Q: The target is General secretion pathway protein H from Cyanophyceae, and its sequence is: MKIWAAWGIIGSMVIAGVVQAQTTAWQPLSAITRAQKTYHQRNGRFTAAFSPLERISGARLAGGYNYAIRTTVRGAFVYAIPTAASRRPMVSAIFIDQAATGPTNMTMVVCEARTPGRFRPADPIFRPGADPTTRKGQIACGEGTVIVDGPLDL
The binder is a minibinder of 66 residues, and its starting sequence is: QRYYYSATITVKYRGKPYKFKIKSDDRDDLLDAAELLVELIEDLADDDGEVEVFVSLRADEADDDD

The predicted pose of the binder on its target:
Amino acid sequence: MKIWAAWGIIGSMVIAGVVQAQTTAWQPLSAITRAQKTYHQRNGRFTAAFSPLERISGARLAGGYNYAIRTTVRGAFVYAIPTAASRRPMVSAIFIDQAATGPTNMTMVVCEARTPGRFRPADPIFRPGADPTTRKGQIACGEGTVIVDGPLDL
Amino acid sequence: QRYYYSATITVKYRGKPYKFKIKSDDRDDLLDAAELLVELIEDLADDDGEVEVFVSLRADEADDDD
């Protein structure tokens, strides 16, 4: 009868040198929304077209979400509606602050829904003249969402 | 896995809704085609100021038998 001593060193090597790239799902929305400022400077309006904003920013609205862009006269919105119901939707917005008189006349925010699901989150809201001292408007996340980037004056 | 793309362009002009849908198996070709239509619509709105444009991009897994 042969008895084999098998030793297995399960080398759970802690690879301390593994660089983990932290991907933040909101970063493409932030990049595309910032690109709206550049587009507006060049064209005098916002755009719902993906291609020019992707070219300006170098970002791509792809992977994990169905993306949408909505424009109005005074603002633009980017939506990320997850393809998986376990993920949280996101929305970003940029608004013109007509009370502003300098080169920074816009404000933006990126918001994430508090609950997961495949739904369009509530729009961020712009409140003109909300600062009683400067009369500068303020941007906020809509109902059921929280800030993940910004607010930022552009 | 291959994807099939659709872009839905919804325009609300002077209170009236208009919808356009285009499809392609190439995302970038689709979005370049959508750009031409969307920017034409947005240029029209600069004269009037009463337009909202909503573009949505959907990716679906393609059936390889098709």
All structures and effects discussed here are what a structure prediction model expects, not measurements, and real binding may differ. What happens when glutamate 35 to tyrosine, on the helix, is combined with valine 55 to phenylalanine, on the edge strand?

A: Predicted affinity decreases sharply, so the starting design remains the running best. There, binder Glu35 forms a salt bridge with the target's Arg55 and lies against Ala49, Ser51 and Pro52. Tyr35 keeps only Ala49 and Pro52. Val55 sits on the target's Ala48 and Phe50 and pairs backbone to backbone with Ile69; Phe55 pairs with Tyr67 instead, and the whole pose shifts. A likely reason is that the larger ring does not fit where valine did, though the two substitutions cannot be separated.

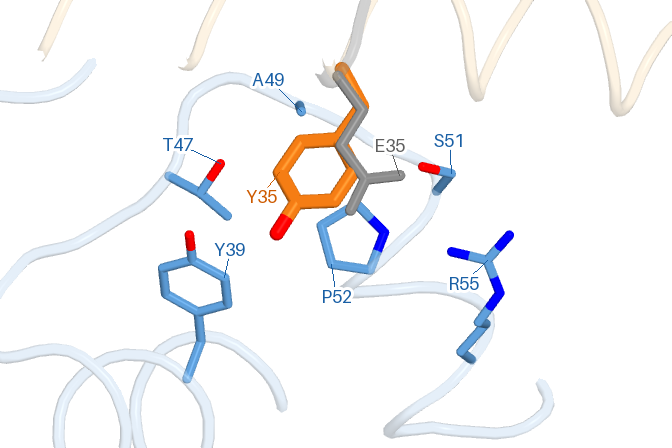
Glutamate 35 to tyrosine, with the old side chain in gray, the new one in orange and target residues including Ala49, Pro52 and Arg55 in blue. Here and below, any dashes link polar atoms that lie close in one sampled model; the text goes by what most predictions agree on, which may be fewer bonds.

Q: Next come glutamate 39 to methionine and glutamate 42 to proline on the helix, with leucine 57 to tryptophan on the strand. How does this variant compare?

A: It scores level with the running best, which is kept. Glu39 loses its hydrogen bond to the target's Tyr39, and Glu42 gives up a salt bridge with Arg45 and hydrogen bonds at Thr47 and Ala48. Trp57 no longer rests on Phe50. The pose shifts, and binder Glu50 picks up a salt bridge with the target's Arg70. Such gains may offset the losses, but the contacts do not settle it.

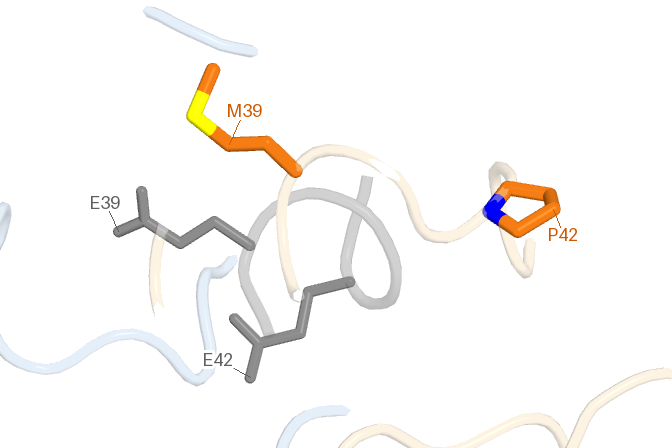
Glutamate 42 to proline and glutamate 39 to methionine, with the old binder laid onto the new pose and no target residue close enough to be drawn.

Q: What about arginine 27 to tyrosine, glutamate 39 to tyrosine and serine 56 to isoleucine?

A: This variant scores far below the running best and is dropped. Arg27, on the helix, forms a salt bridge with the target's Glu54 and a hydrogen bond to the backbone of Leu61. Tyr27 only grazes Glu54 and Arg60. Tyr39 gains Pro52 and Ile56 gains Ala68, yet binder Leu31 and Asp32 lose their contacts with Phe50 and Ser51. The missing positive charge beside Glu54 is a plausible part of the cause, not a proven one.

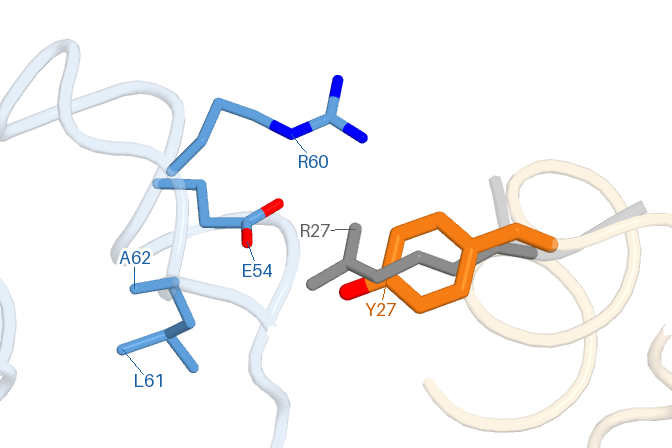
Arginine 27 to tyrosine, near the target's Glu54, Arg60, Leu61 and Ala62.

Q: And three changes among acidic residues: aspartate 32 to glutamate, glutamate 35 to aspartate and glutamate 52 to aspartate?

A: Computed binding goes down, and the running best stands. Asp32 hydrogen-bonds to the target's Ser51, while Glu32 holds nothing steadily. Asp35 trades the salt bridge with Arg55 for hydrogen bonds around Phe50 and Ser51. On the strand, Glu52 bridges to Arg70, but Asp52 merely brushes Thr71 and Thr72. Charge is preserved throughout, so side-chain length probably matters at one or more of these sites.

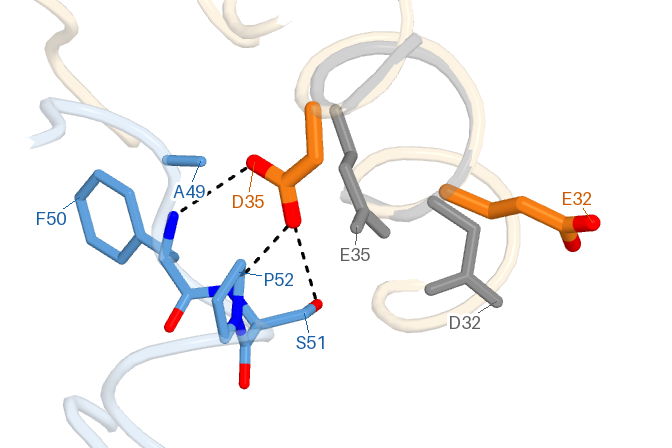
Glutamate 35 to aspartate and aspartate 32 to glutamate, with the old binder laid onto the new pose, near the target's Ala49, Phe50, Ser51 and Pro52.

Q: How do valine 38 to isoleucine, glutamate 39 to valine and glutamate 52 to glutamine fare together?

A: There is no real change in predicted affinity, and the running best is kept. Ile38 covers the target's Ala48 and Ala49 just as Val38 does, as expected from two similar greasy side chains. Val39 loses the hydrogen bond to Tyr39, and Gln52, lacking a charge, loses the salt bridge with Arg70. Neither loss shows in the outcome, at least in this combination.

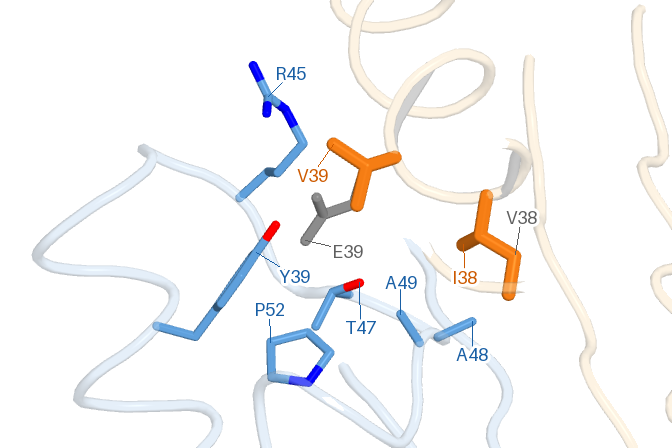
Valine 38 to isoleucine and glutamate 39 to valine, near target residues including Tyr39, Ala48 and Ala49.

Q: What if two helix acids change, glutamate 35 to lysine and glutamate 42 to valine?

A: In silico, this variant performs about as well as the running best, so nothing is carried forward. Lys35 cannot bridge to the target's Arg55, since both are positive, but still lies on Ala49 and Pro52. Val42 touches Arg45 without a salt bridge. That two charge pairs vanish at no visible cost suggests that neither is decisive here.

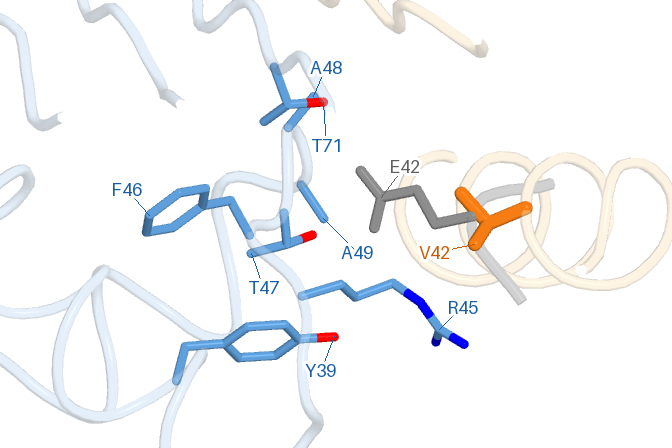
Glutamate 42 to valine, near target residues including Arg45, Thr47 and Ala48.

Q: What do aspartate 46 to alanine, in a loop, and valine 53 to isoleucine, on the strand, do?

A: They leave computed binding roughly where it was, and the running best stays. Ile53 repeats what Val53 does: it covers the target's Ala48 and pairs backbone to backbone with Thr71. Asp46 only grazes Arg45, so Ala46 gives up little. The match in shape and greasiness at position 53 fits the flat result.

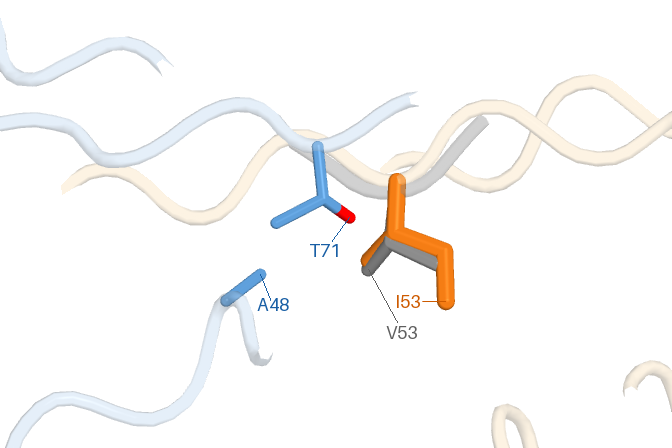
Valine 53 to isoleucine, near the target's Ala48 and Thr71.

Q: Now arginine 27 to glutamate, with valine 53 to glutamine?

A: The variant underperforms the running best in silico and is set aside. Glu27 has no steady contact; its negative charge would be expected to repel the target's Glu54, which Arg27 attracts. Gln53 reaches the backbone of Ala48 and lies on Phe50, but its strand pairing moves from Thr71 to Ile69 as the pose shifts. Either substitution could be responsible.

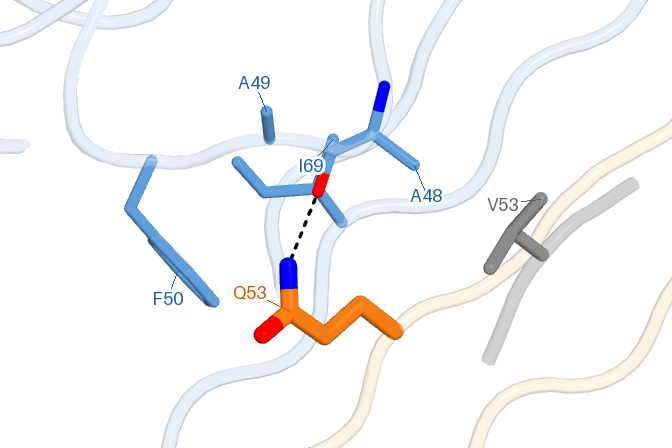
Valine 53 to glutamine, with the old binder laid onto the new pose, near the target's Ala48, Ala49, Phe50 and Ile69.

Q: How about aspartate 28 to methionine, glutamate 52 to glutamine and arginine 58 to glutamine?

A: Predicted affinity decreases, leaving the running best in place. Asp28, on the helix, forms a salt bridge with the target's Arg60, which uncharged Met28 cannot make. Gln52 again loses the bridge to Arg70, while Gln58 settles against Asn66. Since Gln52 also appears in a variant that holds level, the loss at position 28 is a reasonable suspect, though not an isolated one.

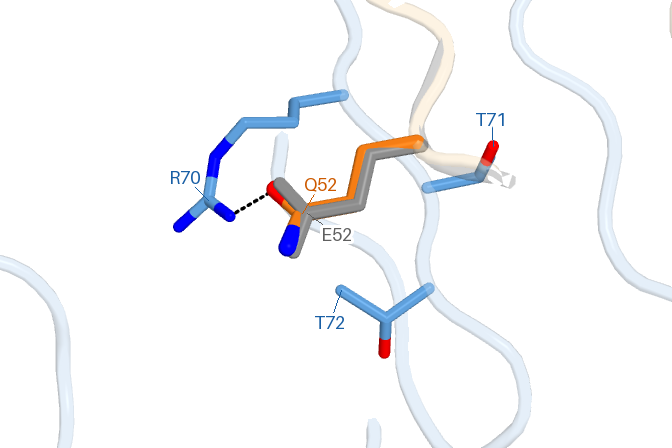
Glutamate 52 to glutamine, near the target's Arg70, Thr71 and Thr72.

Q: And glutamate 39 to lysine with leucine 57 to tyrosine?

A: This one scores below the running best, which is retained. Tyr57 actually gains contacts, lying on the target's Phe50 and Tyr67 and hydrogen-bonding to the backbone of Ala48. Lys39 holds nothing. Elsewhere, Arg27 loses Leu61, Leu31 loses Phe50 and Asp32 loses Ser51. The added contacts at position 57 evidently do not make up for whatever is lost, and the culprit is unclear.

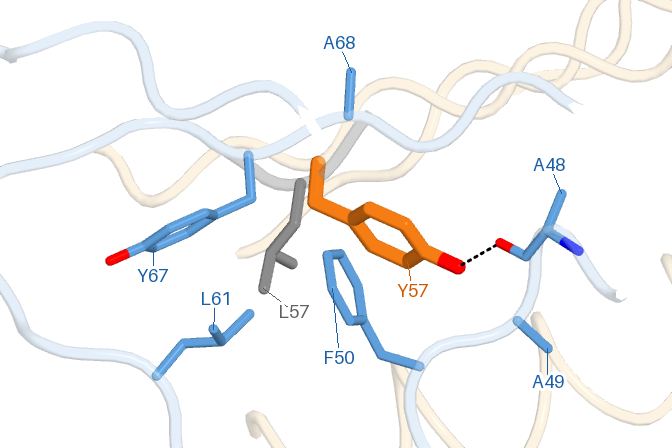
Leucine 57 to tyrosine, near target residues including Ala48, Phe50 and Tyr67.

Q: What follows from arginine 27 to tyrosine, aspartate 43 to isoleucine and aspartate 46 to histidine?

A: Computed binding goes down again, and the running best is unchanged. Tyr27 loses the salt bridge with the target's Glu54, and Ile43 loses the one that Asp43 makes with Arg45. Leu31 and Asp32 also let go of Phe50 and Ser51, as they do in the other variant with Tyr27. That repetition hints that Arg27 helps to seat this end of the helix.

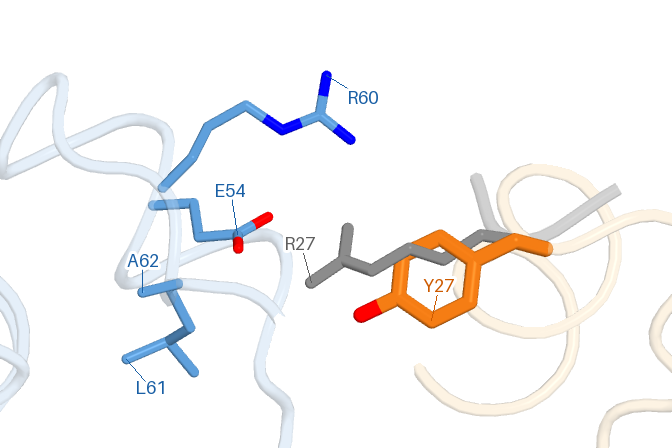
Arginine 27 to tyrosine, near the target's Glu54, Arg60, Leu61 and Ala62.

Q: What about leucine 31 to phenylalanine, glutamate 42 to leucine and aspartate 43 to arginine?

A: It comes out about even, so the running best is kept. Phe31 still covers the target's Phe50 and adds Glu54. Leu42 barely meets Arg45, and Arg43, with the same charge as Arg45, makes no steady contact. The pose shifts, and binder Glu50 gains a salt bridge with Arg70. The greasy contact with Phe50 survives, which may help to keep the variant level.

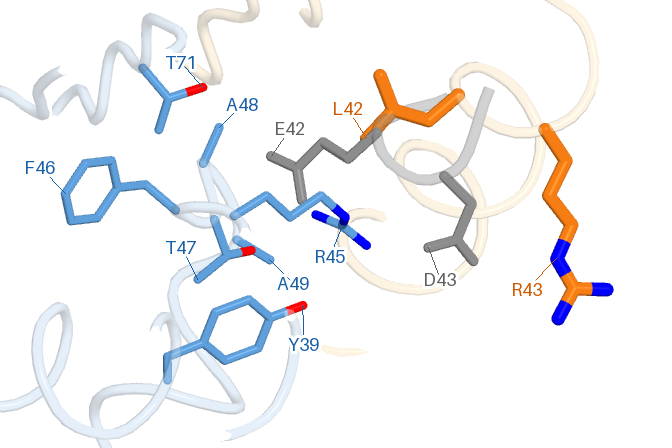
Glutamate 42 to leucine and aspartate 43 to arginine, near target residues including Arg45, Thr47 and Ala48.

Q: Then leucine 31 to isoleucine, glutamate 35 to arginine and glutamate 39 to arginine?

A: Predicted affinity decreases severely, and the running best stays. The model no longer places the binder with any confidence, so there are no contacts worth interpreting. Two acids become basic on a helix that faces the target's Arg45 and Arg55, so charge repulsion is a fair guess, but the contacts cannot confirm it.

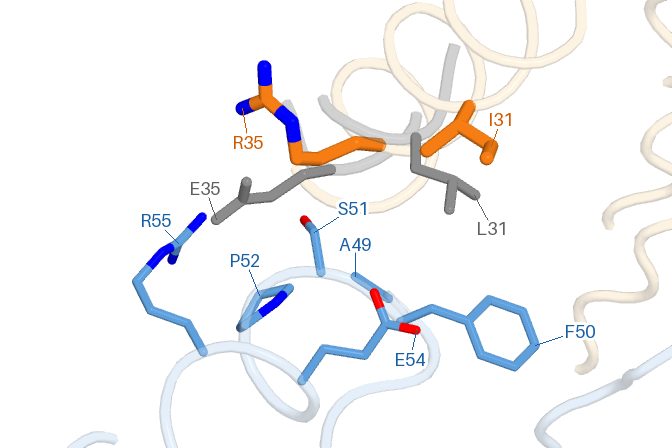
Glutamate 35 to arginine and leucine 31 to isoleucine, near target residues including Phe50, Ser51 and Arg55.

Q: How does valine 51 to leucine, in the loop, do alongside phenylalanine 54 to glutamate, on the strand?

A: It outperforms the running best in silico and replaces it, so Leu51 and Glu54 are carried forward. Phe54 lies across the target's Ala68, Ile69, Arg70 and Tyr79. Glu54 keeps Ala68 and Arg70 and adds a salt bridge with Arg120. A negative charge near two arginines plausibly suits this spot better than a greasy ring. Leu51 only skims Thr71, Thr72 and Val73, but its share is not isolated.

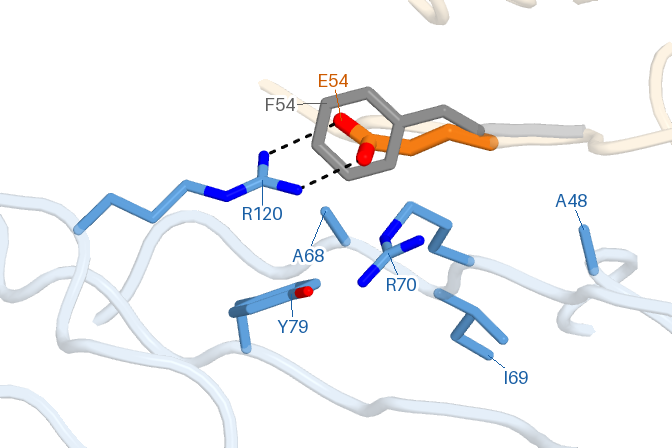
Phenylalanine 54 to glutamate, near target residues including Ala68, Arg70, Tyr79 and Arg120.

Q: From that design, what do glutamate 50 to leucine and arginine 58 to lysine change?

A: Almost nothing: computed binding stays level, and the running best is kept. Position 50 has no steady target contact before or after. Lys58 grazes the target's Asn66 just as Arg58 does, with the same charge. Unchanged contacts fit an unchanged result.

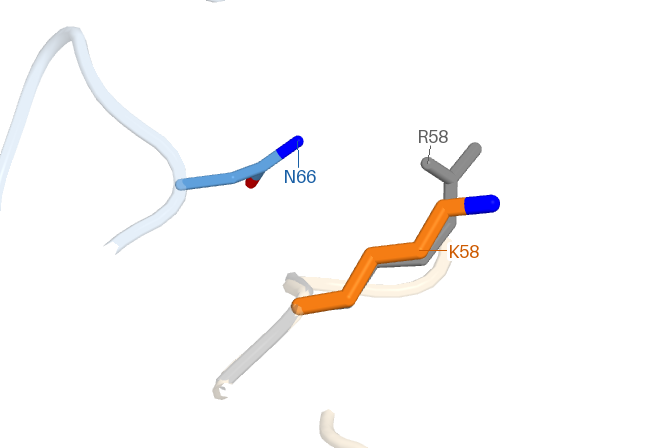
Arginine 58 to lysine, near the target's Asn66.

Q: What about three aromatic residues: glutamate 42 to tryptophan, glutamate 54 to tyrosine and valine 55 to tyrosine?

A: The variant scores far below the running best and is rejected. Tyr54 recovers the target's Tyr79 but loses the salt bridge with Arg120. Tyr55 keeps its strand pairing with Ile69 and touches Ala48, Ala49 and Phe50, while Trp42 keeps Arg45 without the charge pair. More aromatic surface does not help here; lost charge at position 54 and added bulk at 55 are both possible causes.

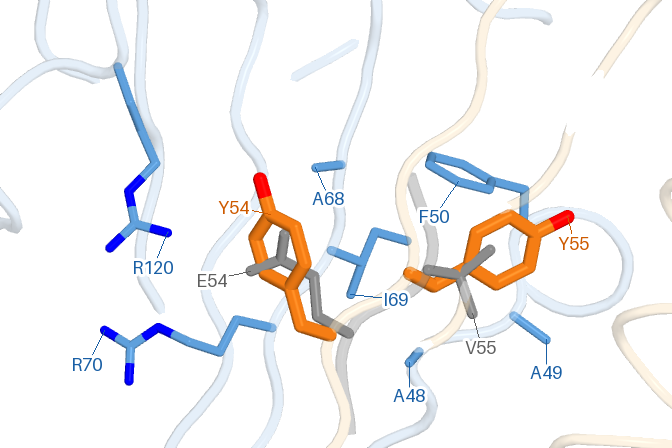
Valine 55 to tyrosine and glutamate 54 to tyrosine, near target residues including Ala48, Phe50, Arg70 and Arg120.

Q: And tyrosine 13 to alanine, glutamate 42 to asparagine and glycine 49 to proline?

A: Predicted affinity increases, and this variant becomes the running best. The contacts do not explain why. Neither Tyr13 nor Ala13 touches the target steadily, and Pro49 skims Val73 as Gly49 does. Asn42 still lies on Arg45 but loses the salt bridge. The gain may come from the binder's own fold, which these contacts cannot show.

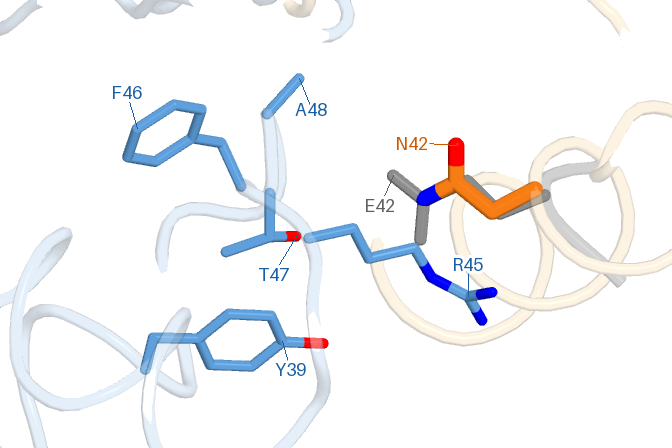
Glutamate 42 to asparagine, near target residues including Arg45, Thr47 and Ala48.

Q: Which design is the overall best, then?

A: It is this same variant, with Ala13, Asn42, Pro49, Leu51 and Glu54, and it is predicted to bind better than the starting design. Its sequence is: QRYYYSATITVKARGKPYKFKIKSDDRDDLLDAAELLVELINDLADDDPELEVEVSLRADEADDDD

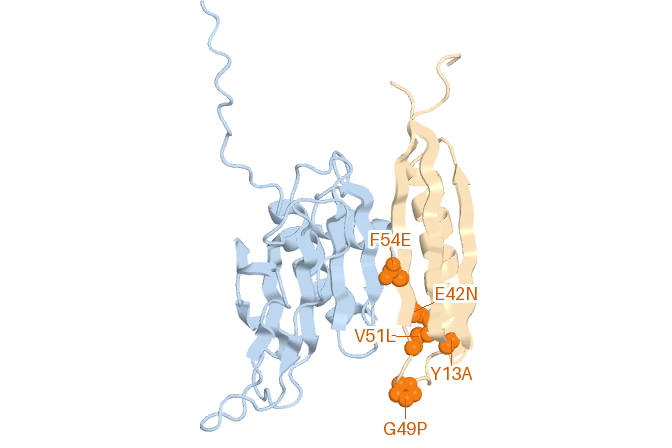
The whole complex, with the target in pale blue, the binder in pale orange and the side chains that differ from the start as orange spheres.

Q: What does this target want from a binder?

A: The predictions favor a helix with charges matched to the target and a strand with modest greasy side chains. On the helix, arginine at 27 faces Glu54, and every variant that replaces it scores lower, always with other changes present. Aspartate at 28 faces Arg60, and its one replacement also coincides with a drop. Position 31 favors a greasy side chain over Phe50, with leucine and phenylalanine both tolerated. Valine or isoleucine serves at 38, over Ala49.

On the strand, position 53 accepts valine or isoleucine over Ala48. Valine at 55 looks worth keeping, as both variants with an aromatic there fall far behind. At 54, glutamate near Arg70 and Arg120 is favored over phenylalanine or tyrosine, though never tested alone.

Some charge pairs look less critical. Position 42 tolerates several losses of its bridge to Arg45, and 35 accepts lysine in one variant, although tyrosine, aspartate and arginine there accompany declines. Glutamine at 52 gives mixed results. The predictions therefore advise against removing the charge at 27, crowding 55 with a ring, or assuming that more contacts mean stronger binding.